This site on a flavodoxin-like domain-containing protein from Halobacillus poses a mixed chemical problem. Aromatic and aliphatic side chains lie beside clustered glutamates, a few basic residues and exposed loop backbone, so a binder has to cover greasy surface without stranding the charges around it. The binder here is a nanobody, numbered sequentially like the target rather than by an antibody scheme. All structures and outcomes below are model predictions, untested by experiment.

Target sequence: MKTIIIYATKHGSTEKAVQLLKEQLASEVEIVNVKNVRGVDLEEYDHVILGGPIYMGRLHKKILAYVYNHLDTLLQKRVGLFICAGVEDLFVQEEELEEAFPYELYVHAVVKEVFGYEFDFRKLSAFEKMTLRARGIEGSVSKLSPPVIKQFAHTIEG

Starting nanobody: EVQLVESGGGLVQAGGSLGLSCSASGLIVSLTAMGWYRQAPGKQREFVARIYYDGGIRYADTVKGRFTISRDNAKNTVYLQMNSLKPEDTAVYYCSSRLFIGIGYWGQGTLVTVSS

Here is the predicted structure of the unmutated complex.
Amino acid sequence: MKTIIIYATKHGSTEKAVQLLKEQLASEVEIVNVKNVRGVDLEEYDHVILGGPIYMGRLHKKILAYVYNHLDTLLQKRVGLFICAGVEDLFVQEEELEEAFPYELYVHAVVKEVFGYEFDFRKLSAFEKMTLRARGIEGSVSKLSPPVIKQFAHTIEG
Amino acid sequence: EVQLVESGGGLVQAGGSLGLSCSASGLIVSLTAMGWYRQAPGKQREFVARIYYDGGIRYADTVKGRFTISRDNAKNTVYLQMNSLKPEDTAVYYCSSRLFIGIGYWGQGTLVTVSS
């Protein structure tokens, strides 16, 4: 079994989540940043995992572009979907997951989850820093959900 | 300090209209995804409408064609115009924001009651 994880990241928000996911998978795993996805042949993989951060209510544009360009192929694969986001309300999480991806892919995917979030405060704009300080956040944060990531890995491989 | 303050809730007859507003302070509405959610007694909170920083708009299927979300960037305010109201629209309506990586804020809510 071969698995590919194709991901996008902003402010370093997704790299740790993807490494934690890889650690929970038993299959042979290749991790590819979507900016480097040229030349990848999806036919070589049994499982395809796609995800990235939500930025101002939208999934990272490069991962969305990849999904739209390869939708027909993805609908023939065993697919897992994730987002990195800080929403704690389960029904809001489901709404964000459903909105993040084309509906056909969302329904097709065998697992879709919110992995939590992290960011490097030093990489944020002055406006972003000010907004976080209003929420009482003054430094780098890691609020990833390892149990959710572990269950996601079990589901995609089961 | 970030605050989202809803107003405009009240009692209205079925088939009527009601306008809600959400005044924001401590954030800039045109730089976030602003939205409305609602929660009826004993039910789960559900999505109603969202306006994105780029002007894109999404509605829940249950309100599409009847509700309109808009914003006034100069007033830092988001609106929800609700037309053709039904008793099932009765709920507390919450203004929401979503920033980068999904971090966001909620208002305290405004009650809308639609009588049959």

At the start, the binder's CDR3 loop lies against target Tyr55, Tyr117, Phe119 and Leu132, while its Arg50, Arg58 and Arg98 pair with target Glu95, Glu96 and Glu99. Each variant is compared with the reference, the best design so far. Edits always refer to the binder.

## Variant 1: position 104

Prediction: G104N leaves binding to the target about as it is. Gly104 in CDR3 makes a backbone hydrogen bond to target Arg135, whereas asparagine only grazes that area. Binder Tyr105 also loses its bond to Arg135, but new salt bridges from binder Arg50 and Arg98 may compensate. The reference stays.

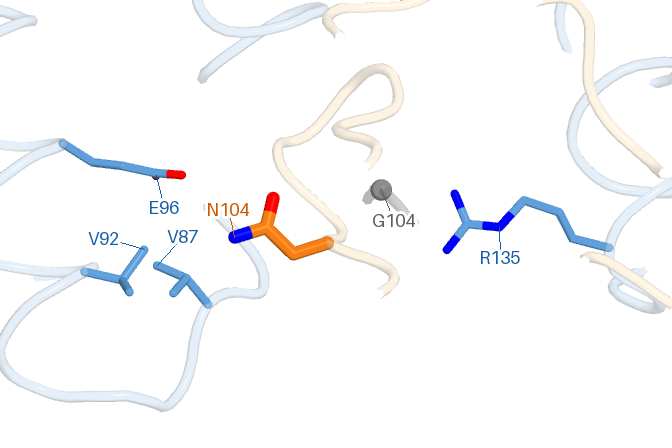
G104N near target Val87, Val92, Glu96 and Arg135, with the old side chain gray, the new one orange and target residues blue. Throughout, dashed lines are the polar contacts of just the one model drawn; the discussion ignores those that don't recur across predictions.

## Variant 2: positions 50, 56, 100 and 101

With R50V+G56A+F100L+I101F, predicted binding weakens sharply. The model cannot place this variant reliably, so there are no new contacts to read. Valine cannot keep Arg50's salt bridge to target Glu95, and both CDR3 edits reshape hydrophobic contacts, but no single edit can be blamed. The set is dropped.

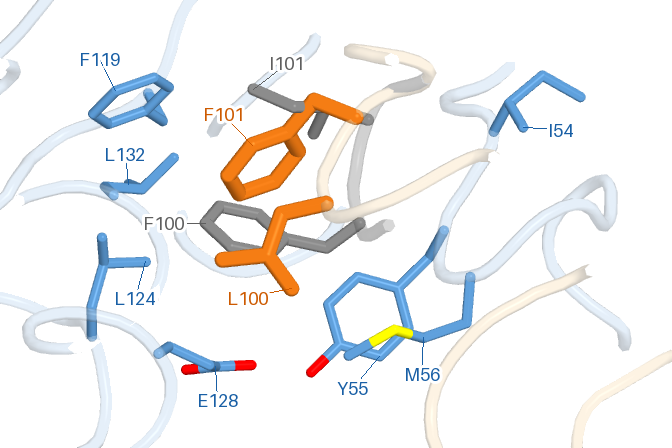
I101F and F100L with target Tyr55, Phe119, Leu124 and Leu132.

## Variant 3: position 58

One would expect the R58K variant to bind about as tightly as the reference. Arg58 in CDR2 bridges target Glu95 and Glu99, while lysine keeps only Glu99. The link to Glu95 seems dispensable, and the edit is not kept.

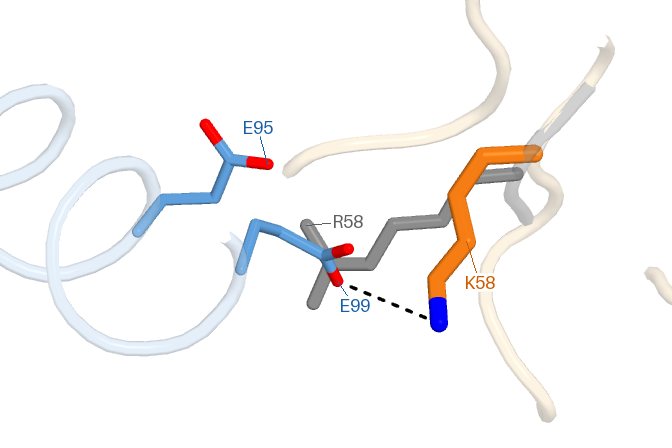
R58K beside target Glu95 and Glu99.

## Variant 4: positions 33, 101, 102 and 104

For A33S+I101F+G102L+G104N, the computed verdict is an improved binder. In CDR1, Ser33 adds a hydrogen bond to the backbone of target Met56, which alanine only brushes. In CDR3, Phe101 retains target Phe119 and reaches Lys10, His11 and Tyr55, while Leu102 covers target Gly86, Tyr117 and Phe119, where glycine offers no side chain.

Better hydrophobic coverage is a plausible cause, though only G104N has been tried alone, to little effect. All four edits enter the reference.

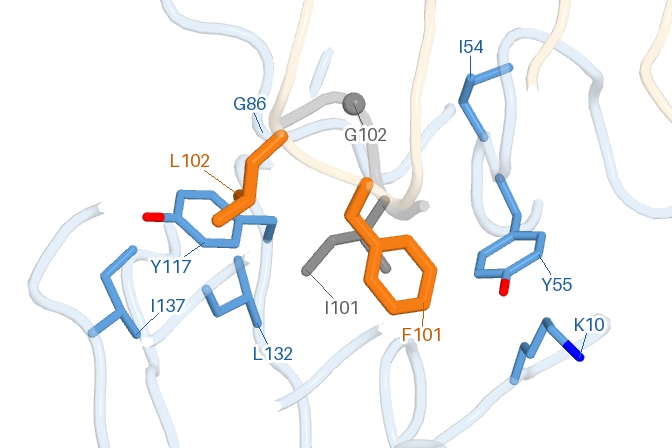
I101F and G102L with target Lys10, Tyr55, Gly86 and Tyr117.

## Variant 5: positions 54 and 99

The D54N+L99M variant is predicted to be a far weaker binder than the reference, and it has no trustworthy pose. Asparagine removes the charge that pairs CDR2's Asp54 with target Arg58. Methionine replaces the branched CDR3 leucine resting against target Met56 with a more flexible chain. Either could be responsible, and neither is kept.

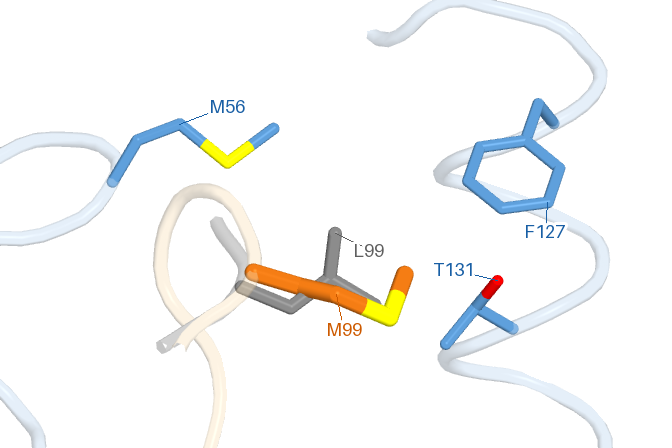
L99M laid onto the earlier design's pose, near target Met56, Phe127 and Thr131.

## Variant 6: position 98

In the model, R98K leaves binding roughly unchanged. Lysine preserves this CDR3 position's salt bridge to target Glu96 and trades contact with target Val87 for Met56. Positive charge may matter more than which side chain supplies it. The reference keeps Arg98.

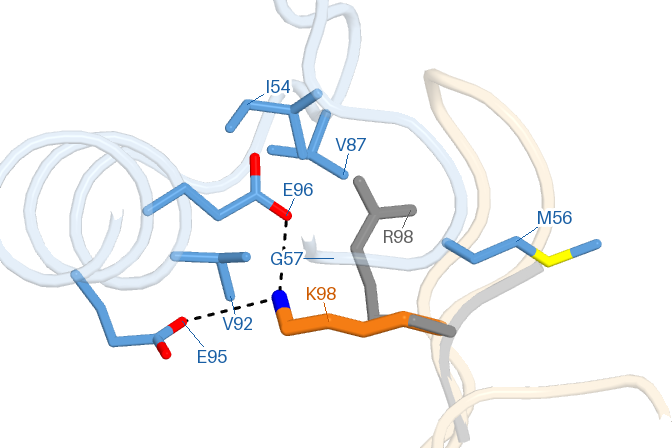
R98K with target Met56, Gly57, Val87 and Glu96.

## Variant 7: positions 52 and 99

With Y52D+L99R, computed binding falls steeply, and no dependable pose emerges. CDR2 loses the ring lying against target Arg58, and a charge replaces the leucine next to target Met56. Arginine may suit that greasy spot poorly, but the edits are not separated. Both are discarded.

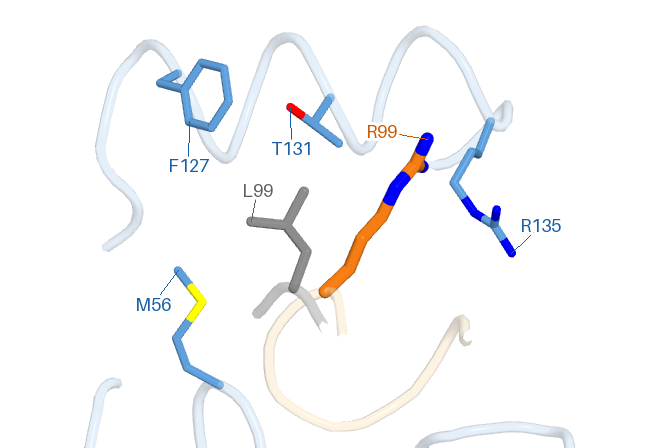
L99R laid onto the earlier design's pose, near target Met56, Phe127, Thr131 and Arg135.

## Variant 8: position 102

The L102Y variant would be expected to bind more weakly than the reference. Tyrosine keeps target Tyr117 and Phe119 and reaches Leu132 and Ile137, but leaves Gly86. Framework residues Tyr37 and Arg45 also lose contact with target Phe91, suggesting that the bulkier ring shifts the binder. Leu102 stays.

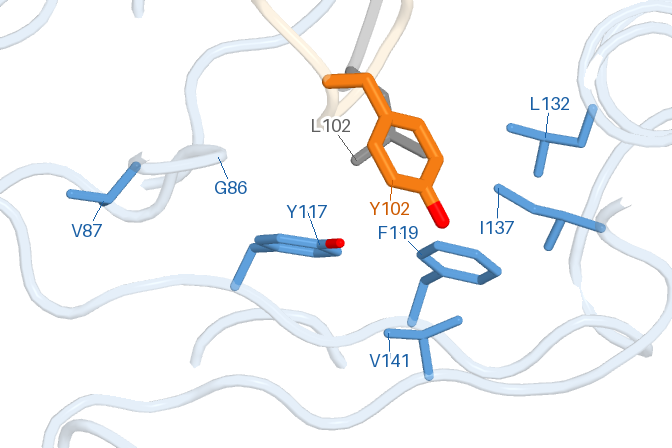
L102Y among target Gly86, Tyr117, Phe119, Leu132 and Ile137.

## Variant 9: position 102

The modelled verdict on L102I is an improved binder. Isoleucine holds on to target Gly86 and Tyr117 and exchanges Phe119 for Leu132. Elsewhere, binder Ile28 meets target Phe127 and binder Arg50 gains a salt bridge to Glu99, though other contacts lapse. A compact aliphatic group seems to fit better than tyrosine, and Ile102 joins the reference.

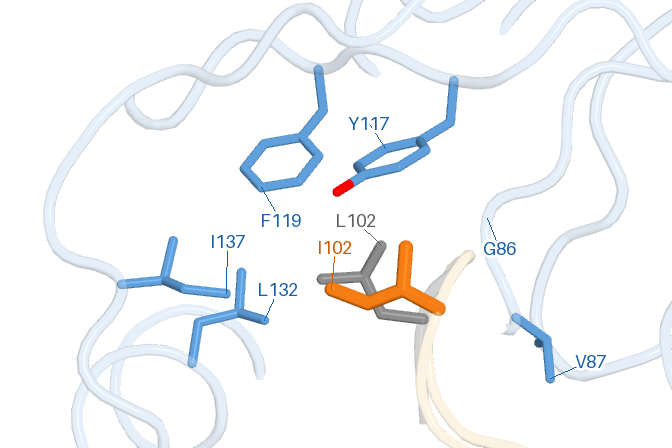
L102I among target Gly86, Tyr117, Phe119 and Leu132.

## Variant 10: positions 56 and 100

Set against the reference, G56D+F100P is a stronger binder by prediction. Asp56 in CDR2 forms a salt bridge with target Arg58, which glycine hardly reaches. Pro100 gives up phenylalanine's contacts with target Phe119, Leu124 and Leu132 and its backbone bond to Met56, settling against Tyr55, Met56, Phe127 and Glu128. Binder Phe101 picks up target Leu124.

The new charge pair or a stiffer CDR3 could explain the gain. Both edits are carried forward.

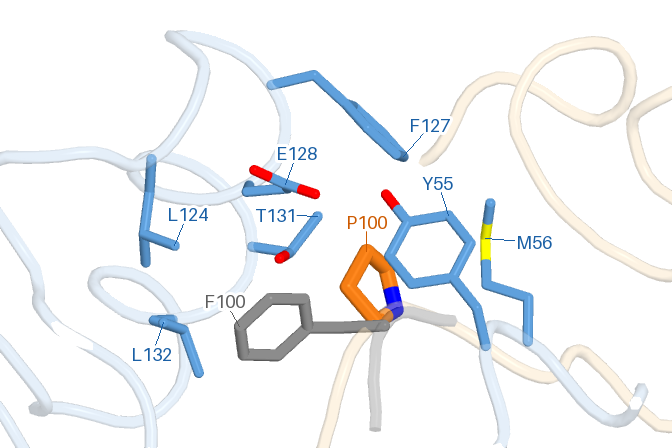
F100P with target Tyr55, Met56, Leu124, Phe127 and Glu128.

## Variant 11: position 102

Prediction: I102L weakens binding to the target. In the current reference, Ile102 touches target Glu88 and makes a backbone hydrogen bond to it. Leucine keeps Gly86 and Tyr117 but loses Glu88, which may account for the drop. Ile102 stays.

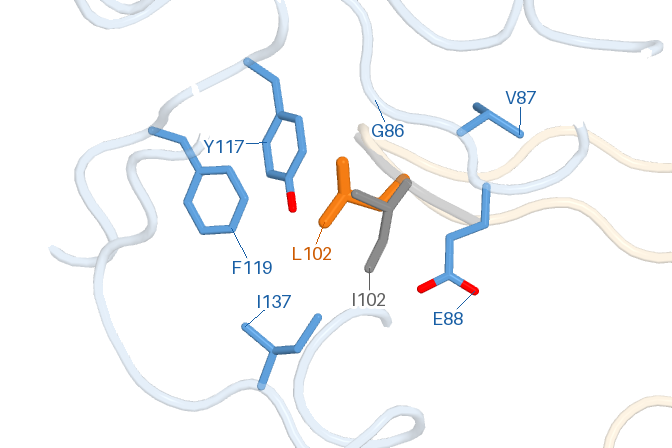
I102L near target Gly86, Glu88 and Tyr117.

## Variant 12: position 33

With S33R, predicted binding holds about steady. Arginine loses serine's hydrogen bond to the backbone of target Met56 and only skims Glu95, forming no salt bridge. The serine bond therefore looks nonessential here, though Ser33 is retained.

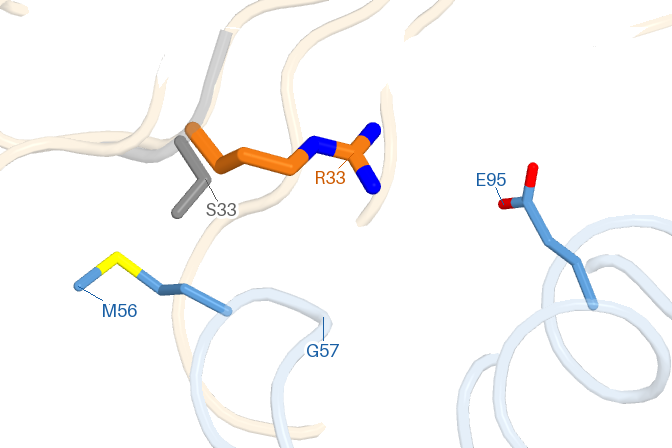
S33R near target Met56, Gly57 and Glu95.

## Variant 13: positions 56, 58, 101 and 103

One would expect D56Y+R58D+F101L+I103T to bind about as tightly as the reference. Tyr56 lies against target Arg58 in place of the salt bridge. Asp58 makes no lasting contact, but the arginine it replaces is by now only brushing target Glu99. Leu101 still covers target Phe119, Leu124 and Leu132, and Thr103 swaps nonpolar contact for a hydrogen bond to target Arg135. Gains and losses may cancel, and the reference stands.

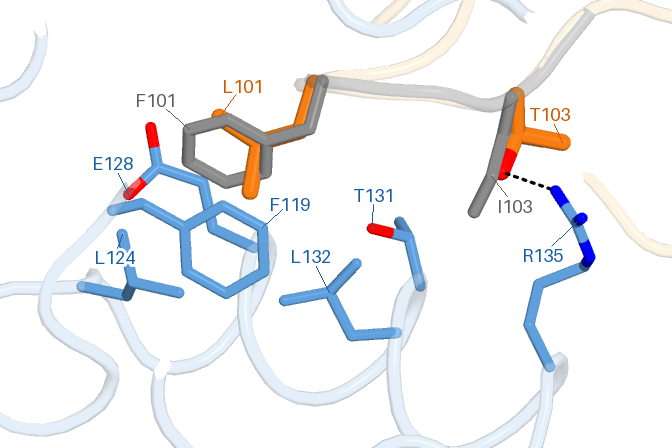
F101L and I103T with target Phe119, Leu124, Leu132 and Arg135.

## Variant 14: positions 98 and 102

For R98K+I102L, the computed verdict is an impaired binder. Lys98 keeps the bridge to target Glu96 and adds Glu95, but Leu102 again loses the backbone bond to target Glu88. Framework Trp106 also lets go of target Asp89 and Phe91. The earlier single edits point to I102L as the likelier cause. Neither edit is kept.

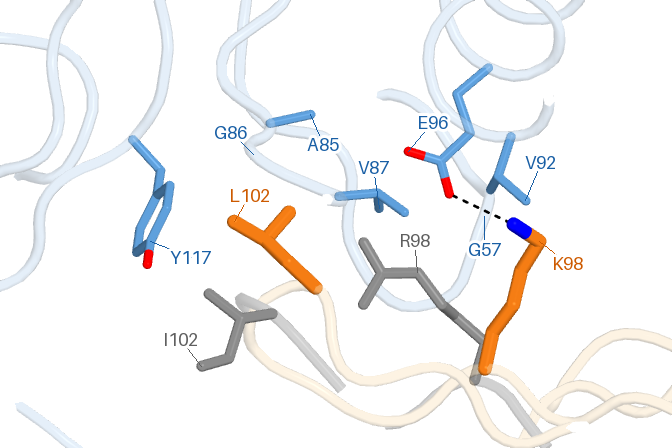
R98K and I102L with target Gly86, Val87, Glu96 and Tyr117.

## Variant 15: positions 53, 99 and 102

The Y53W+L99V+I102L variant is predicted to be a stronger binder than the reference. Trp53 in CDR2 keeps tyrosine's contacts with target Tyr55 and Met56 and extends to Arg58. Val99 touches target Thr131, as leucine does. This time Leu102 preserves the backbone bond to target Glu88 and adds Leu132.

Since I102L alone is unfavorable in this reference, the accompanying edits probably make the difference, perhaps by reseating CDR3. All three are adopted.

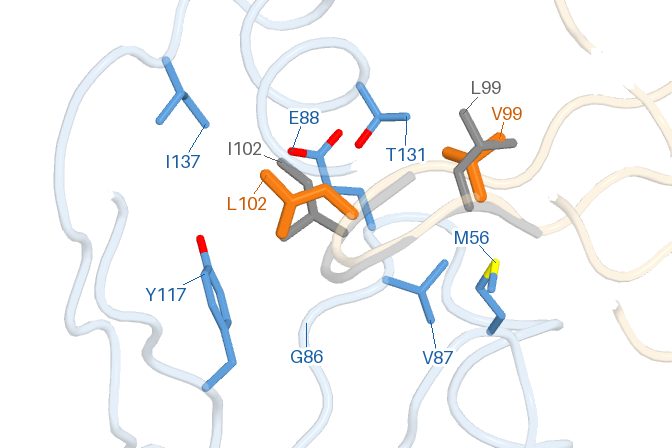
I102L and L99V with target Gly86, Glu88, Tyr117 and Thr131.

## The resulting design

Variant 15 is the best overall, with a confidently modelled interface and far better predicted binding than the start. Its net edits are A33S+Y53W+G56D+L99V+F100P+I101F+G102L+G104N.

Final nanobody: EVQLVESGGGLVQAGGSLGLSCSASGLIVSLTSMGWYRQAPGKQREFVARIYWDGDIRYADTVKGRFTISRDNAKNTVYLQMNSLKPEDTAVYYCSSRVPFLINYWGQGTLVTVSS

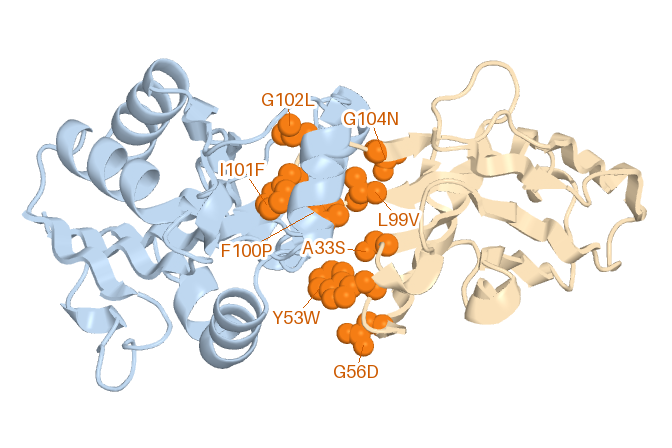
The final complex, with the target pale blue, the binder pale orange and side chains that differ from the start as orange spheres.

## What this target wants

The predictions favor a hydrophobic CDR3 at binder positions 99 to 102. Val99 meets target Thr131, Pro100 sits against Tyr55 and Met56, and Phe101 covers Phe119, Leu124 and Leu132, where leucine may also serve. Position 102 favors a branched aliphatic residue against target Gly86 and Tyr117. The choice between leucine and isoleucine depends on the other edits and, in the later designs, tracks the backbone bond to target Glu88.

Around that core, the favored design matches charges. Binder Arg50 and a basic residue at 98 face target Glu95, Glu96 and Glu99, while binder Asp54 and Asp56 face target Arg58 and Lys61. Aromatic residues at binder 52 and 53 lie against target Arg58, and framework Tyr37, Arg45 and Trp106 cover target Phe91. Binder positions 33, 58 and 104 appear more tolerant.

The predictions argue against tyrosine at 102. They also suggest caution about removing the charge at 50 or 54, losing the ring at 52, or putting methionine or arginine at 99, although each of those fares badly only in combination and none is tried alone.